Student: The target is a YceI family protein from Crocinitomicaceae.

Target sequence: MEIKTSNSTVNFTIKKLFFLTVEGKLPGVIGTVNWNENDLSTSNVELQIPLANLDTKNAKRNEHLKQKDFFNVAEYPKIVFSSNEITKENNQFWVNGLLMIAGTTNNIKFPFQLKDGNITGKLSLDRNDFKVGKIPSFIASNIVNITFNCLIS

Starting binder: MSLEELLKKFIKAVKNDDKDALKYFKELIKKFKEEDDDLDYDESEDSEQIKKNYKSLKGFVKFLIKERKGNEDSIEYAHKIIKKYIDLI

Tutor: Every structure and binding outcome here is computed from models of the complex, not measured.

Student: What do the binder mutations Asp38Asn and Asp40Thr do?

Tutor: They are predicted to boost binding, and this candidate becomes the incumbent. Both sit in a loop. Asn38 still touches target Lys57 and adds hydrogen bonds to the target backbone at Glu23 and Thr56. Thr40 keeps a backbone hydrogen bond with target Thr21 while removing a negative charge near target Glu23, probably easing repulsion.

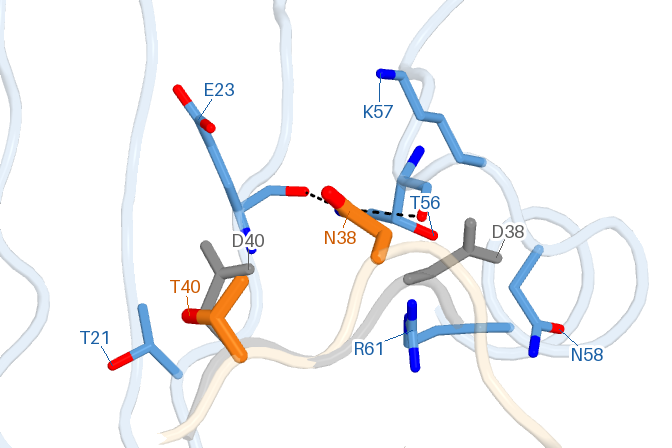
Asp38Asn and Asp40Thr, old side chains gray and new orange, with target Thr21, Glu23, Thr56 and Lys57 in blue. Only one of the repeated predictions is pictured each time, with dashes for its possible hydrogen bonds; the description keeps to bonds found in a majority of the models.

Student: How about Asp37Ser, Asn53Ala and Lys84Tyr?

Tutor: The result is a better predicted binder, so all are kept. In helix 3, Ala53 retains asparagine's contact with target Phe19 and adds target Leu17, plausibly suiting this greasy patch. Positions 37 and 84 make no lasting target contact before or after, though their contribution cannot be excluded.

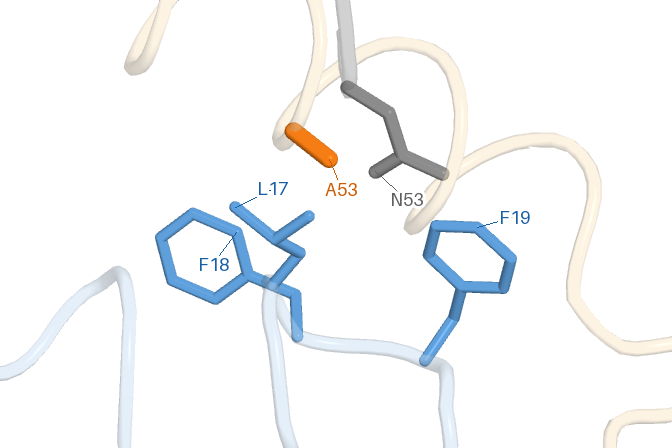
Asn53Ala near target Leu17, Phe18 and Phe19, with the old binder overlaid on the new pose.

Student: And Asp36His with Thr40Trp?

Tutor: That candidate is expected to be a much weaker binder and is dropped. It has no reliable placement on the target. Histidine gives up the charge behind Asp36's salt bridge to target Arg61, and tryptophan might crowd the backbone pairing with target Thr21.

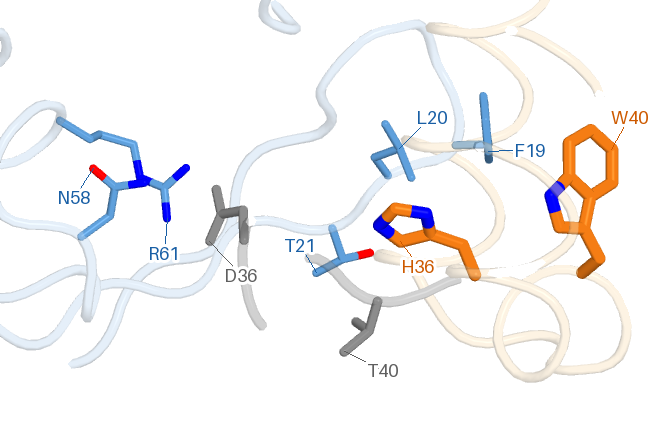
Asp36His and Thr40Trp overlaid on the earlier pose, near target Thr21, Asn58 and Arg61.

Student: What comes of Phe32Ile, Asp46Gln and Phe60Asn?

Tutor: This set is superior by the score and carries forward. Ile32 in helix 2 only grazes target Leu17, and Gln46 in helix 3 only grazes target Phe19, where their predecessors sat closer. Asn60 still meets target Phe138. Binder Leu88 gains a backbone hydrogen bond to target His64, and Asn38 switches its hydrogen bonding to target Lys57. These contacts do not clearly explain the gain.

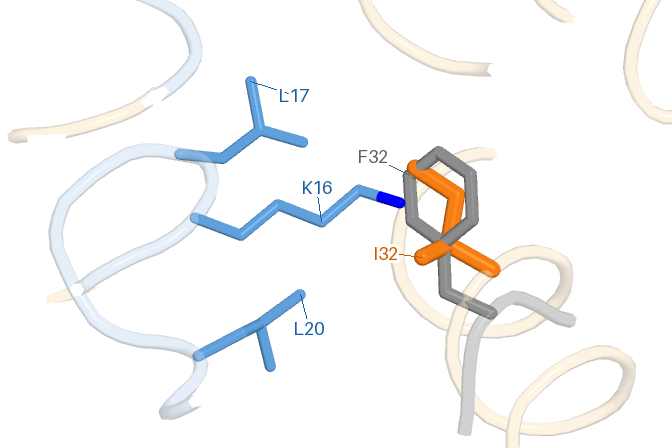
Phe32Ile beside target Lys16, Leu17 and Leu20.

Student: What about Thr40Ile, Tyr41Leu and Asn60Leu?

Tutor: They are predicted to diminish binding sharply, so the incumbent stays. The old contacts at these positions persist, and Ile40 adds target Glu23. However, binder Leu39 loses target Val22, and Ala53 loses target Phe18. Leucine may fit against target Phe19 and Leu20 less well than Tyr41's broad ring.

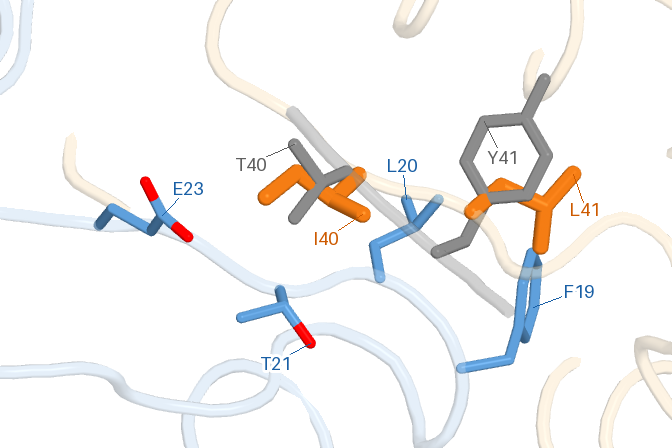
Thr40Ile and Tyr41Leu with target Phe19, Leu20, Thr21 and Glu23.

Student: How do Asn38His, Tyr85Phe and Leu88Val fare?

Tutor: They are about level by the score and are not adopted. His38 touches target Lys57 without the hydrogen bond. In helix 4, Phe85 still lies against target Ile135, Pro136 and Ile139, suggesting the hydroxyl is dispensable. Val88 meets target His64 and Phe70 but loses the backbone hydrogen bond.

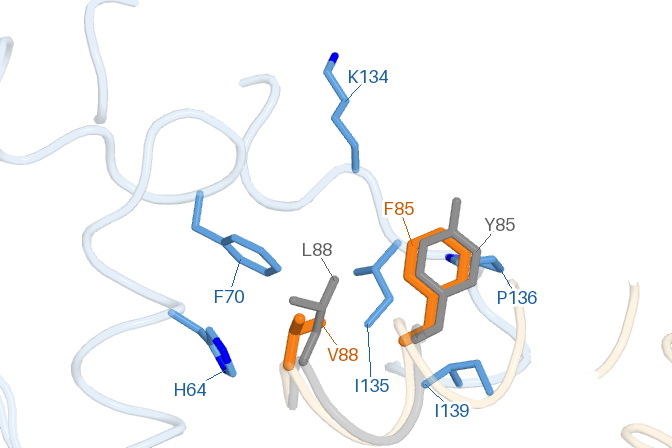
Tyr85Phe and Leu88Val among target His64, Phe70, Ile135, Pro136 and Ile139.

Student: And Asn38Asp, Thr40Ser and Leu88Pro?

Tutor: That makes a far poorer predicted binder, which is set aside. Asp38 loses the hydrogen bond to target Lys57, while Ser40 preserves the backbone pairing. Pro88 leaves target His64 and Phe70 for Arg61. Proline lacks a backbone amide hydrogen and may distort the end of helix 4.

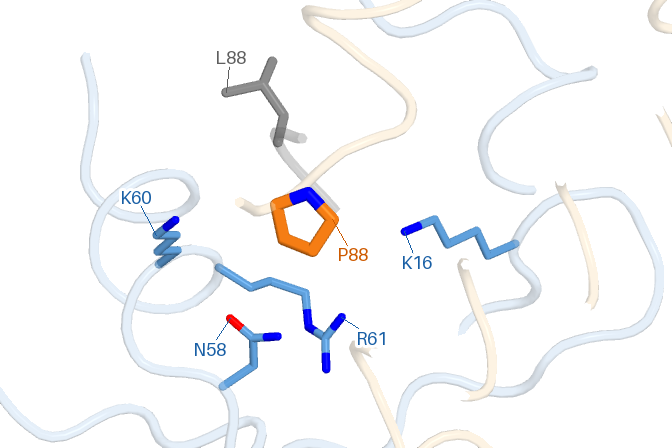
Leu88Pro near target Lys60 and Arg61, with the old binder overlaid on the new pose.

Student: What happens with Asp36Glu and Leu88Ile?

Tutor: Predicted binding diminishes greatly, and neither is kept. No trustworthy pose emerges, so explanations are tentative. The longer glutamate might misalign the salt bridge to target Arg61. Isoleucine branches near the backbone, but so does the apparently tolerated valine, making branching alone an unlikely cause.

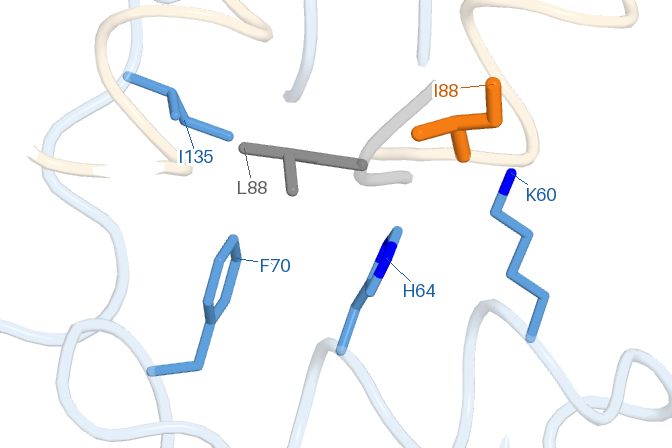
Leu88Ile with target His64, Phe70 and Ile135.

Student: What of Tyr41Lys, Ser56Val and Tyr85His?

Tutor: The candidate is far inferior by the score and is discarded. Its position on the target is uncertain. Both tyrosines cover hydrophobic target patches in the incumbent, which charged lysine and smaller, polar histidine probably suit poorly. The effect of replacing Ser56, beside target Phe18, cannot be separated.

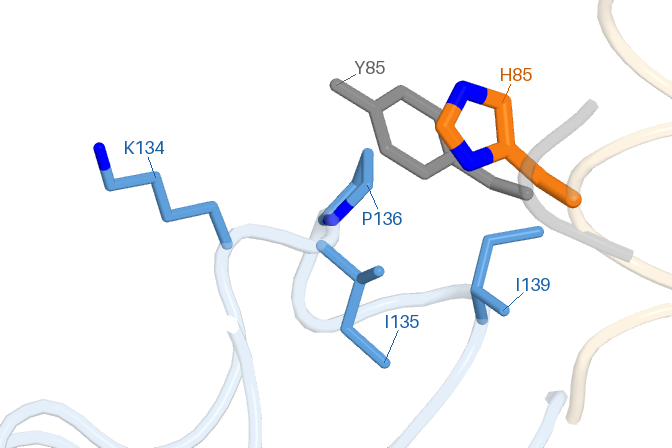
Tyr85His beside target Ile135, Pro136 and Ile139.

Student: How about Asn38Phe with Gln46Tyr?

Tutor: This candidate is expected to be a stronger binder and becomes the incumbent. Phe38 rests against target Lys57 without asparagine's hydrogen bond, perhaps using lysine's hydrocarbon stem. Tyr46 settles against target Phe19, which glutamine only brushes. Either ring, or both, could supply the gain.

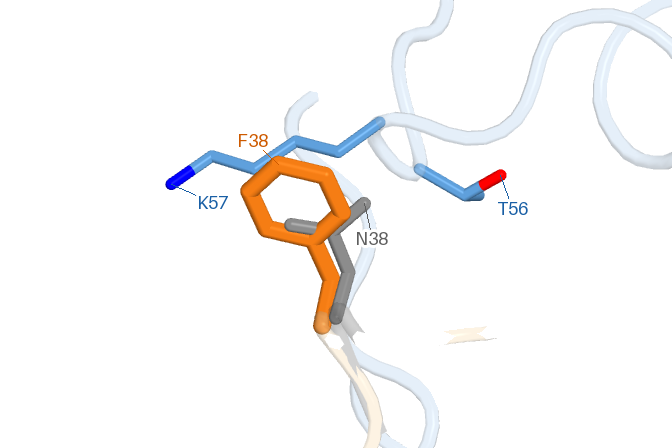
Asn38Phe with target Thr56 and Lys57.

Student: What do Ile29Met, Ser56Trp and Ile86Trp give?

Tutor: A much poorer predicted binder, so the incumbent holds. Met29 keeps target Phe19 and adds Leu17, while Trp56 engages target Phe138 more than serine does. Trp86 reaches target Leu17 but forfeits a backbone hydrogen bond to target Lys16. The extra bulk may disturb the fit.

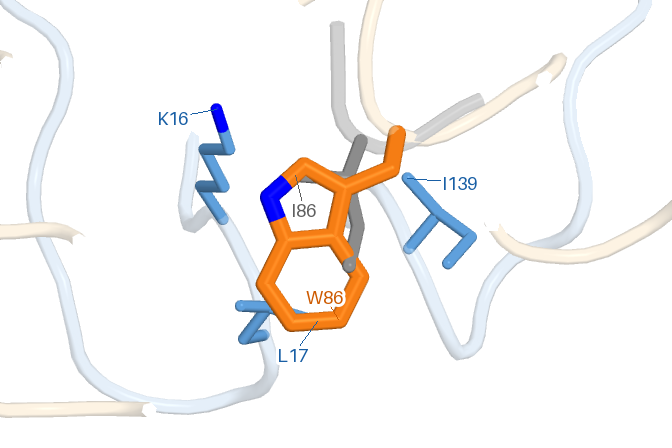
Ile86Trp near target Lys16, Leu17 and Ile139.

Student: And Tyr41Phe, Glu45Gln and Gln49Glu?

Tutor: These are predicted to diminish binding heavily and are left behind. Phe41 loses target Phe19 and Leu20, and binder Leu39 also lets go of Leu20. Position 45 still has no lasting target contact, and Glu49 still meets target Phe19. Tyrosine's hydroxyl may help position the loop, or the new charge beside Phe19 may be costly.

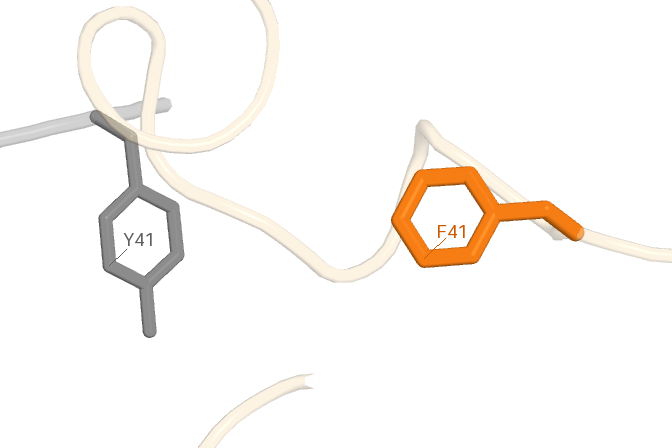
Tyr41Phe, with the old binder overlaid on the new pose and no target residue near enough to draw.

Student: What follows from Phe38Asp, Ala53Ile and Tyr85Leu?

Tutor: Expect a far weaker binder; none carries forward. Asp38 still touches target Lys57, and Ile53 adds target Phe18 to Phe19. Leu85 loses target Ile135, while binder Ile89 stops nestling against target Arg61 and Ile135. Leucine may be too small to replace the ring.

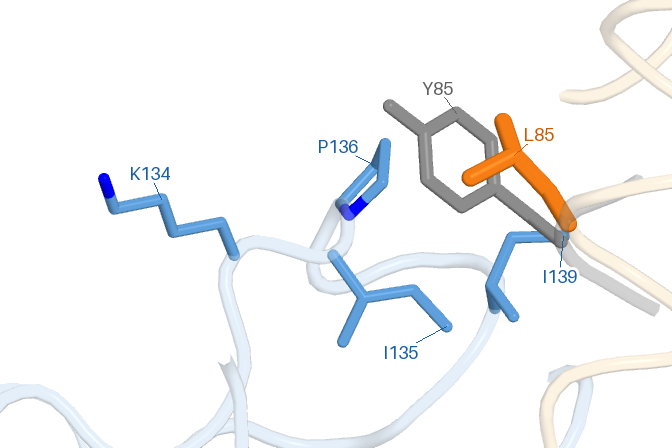
Tyr85Leu with target Lys134, Ile135, Pro136 and Ile139.

Student: What if Tyr85Leu comes with Leu39Ala and Leu57Phe?

Tutor: By the score it is greatly inferior, and the incumbent remains. Leu85 again misses target Ile135, the shortened Ala39 loses target Val22, and binder Ile86 loses its hydrogen bond to target Lys16. Phe57 extends from target Phe138 to Leu17 and Ile139. The repeat supports a ring at 85 without isolating its effect.

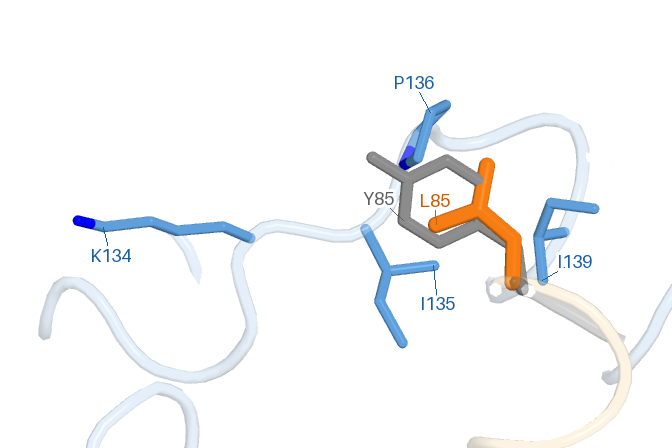
Tyr85Leu in this candidate, beside target Ile135, Pro136 and Ile139.

Student: How do Lys52Phe, Asn60Tyr and Ile82Val turn out?

Tutor: They yield a much poorer predicted binder and are not retained. In the incumbent, Lys52 meets target Phe18, Asn60 meets target Phe138, and Ile82 skims target Ile139. The candidate has no dependable pose, leaving the cause unclear, especially as earlier designs accommodate a ring at 60.

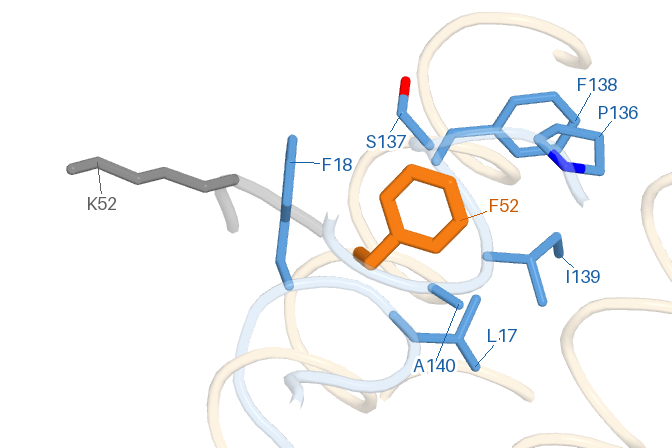
Lys52Phe overlaid on the earlier pose, near target Leu17, Phe18 and Phe138.

Student: And Gln49Val, Asn60Leu and Ile89Glu?

Tutor: Binding is predicted to diminish steeply, so these are dropped. The binder shifts, and Val49 loses target Phe19, although Leu60 keeps target Phe138. Terminal Ile89 nestles among target Ile14, Lys16, Arg61, Ile135 and Ala140, whereas Glu89 finds no stable partner. That site probably favors a hydrophobic side chain despite its positive charges.

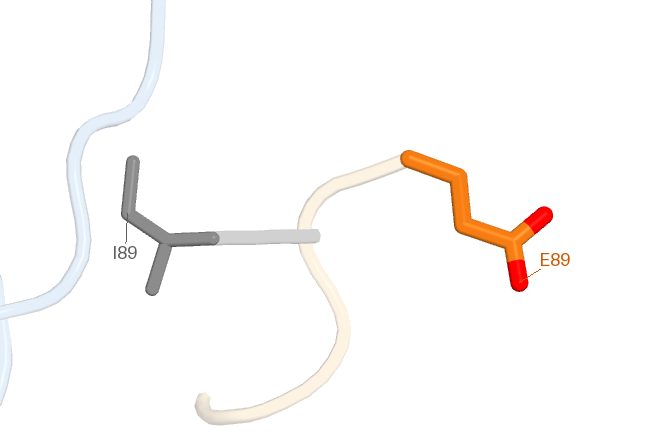
Ile89Glu, with the old binder overlaid on the new pose and no target residue within drawing range.

Student: Which design is best overall?

Tutor: The incumbent carrying Phe32Ile, Asp37Ser, Asp38Phe, Asp40Thr, Asp46Tyr, Asn53Ala, Phe60Asn and Lys84Tyr. It is expected to be a far stronger binder than the start, with a confidently modelled interface.

Its sequence: MSLEELLKKFIKAVKNDDKDALKYFKELIKKIKEEDSFLTYDESEYSEQIKKAYKSLKGNVKFLIKERKGNEDSIEYAHKIIKYYIDLI

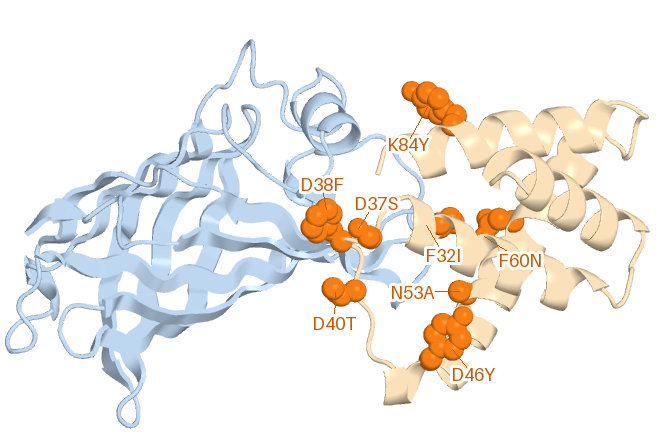
The final complex, target pale blue and binder pale orange, with side chains that differ from the start as orange spheres.

Student: What does this target want from a binder?

Tutor: The predictions favor hydrophobic coverage of its loops, supported by polar anchors. Because the mutations come in groups, individual preferences are inferences.

In the binder's loop, they favor Asp36 for the salt bridge to target Arg61, an uncharged residue such as Phe38 against target Lys57, and Thr40 pairing its backbone with target Thr21. Binder Leu39, Tyr41, Tyr46 and a small Ala53 cover target Phe19, Leu20 and Val22.

At the binder's C-terminal end, they favor tyrosine or phenylalanine at 85 against target Ile135, Pro136 and Ile139, leucine or perhaps valine at 88 against target His64 and Phe70, and a hydrophobic Ile89.

They argue against acids at binder positions 38, 40 and 89, proline at 88, leucine at 85, and replacing Asp36 or Tyr41. Bulk alone is no remedy, since the candidates adding tryptophan are much poorer predicted binders.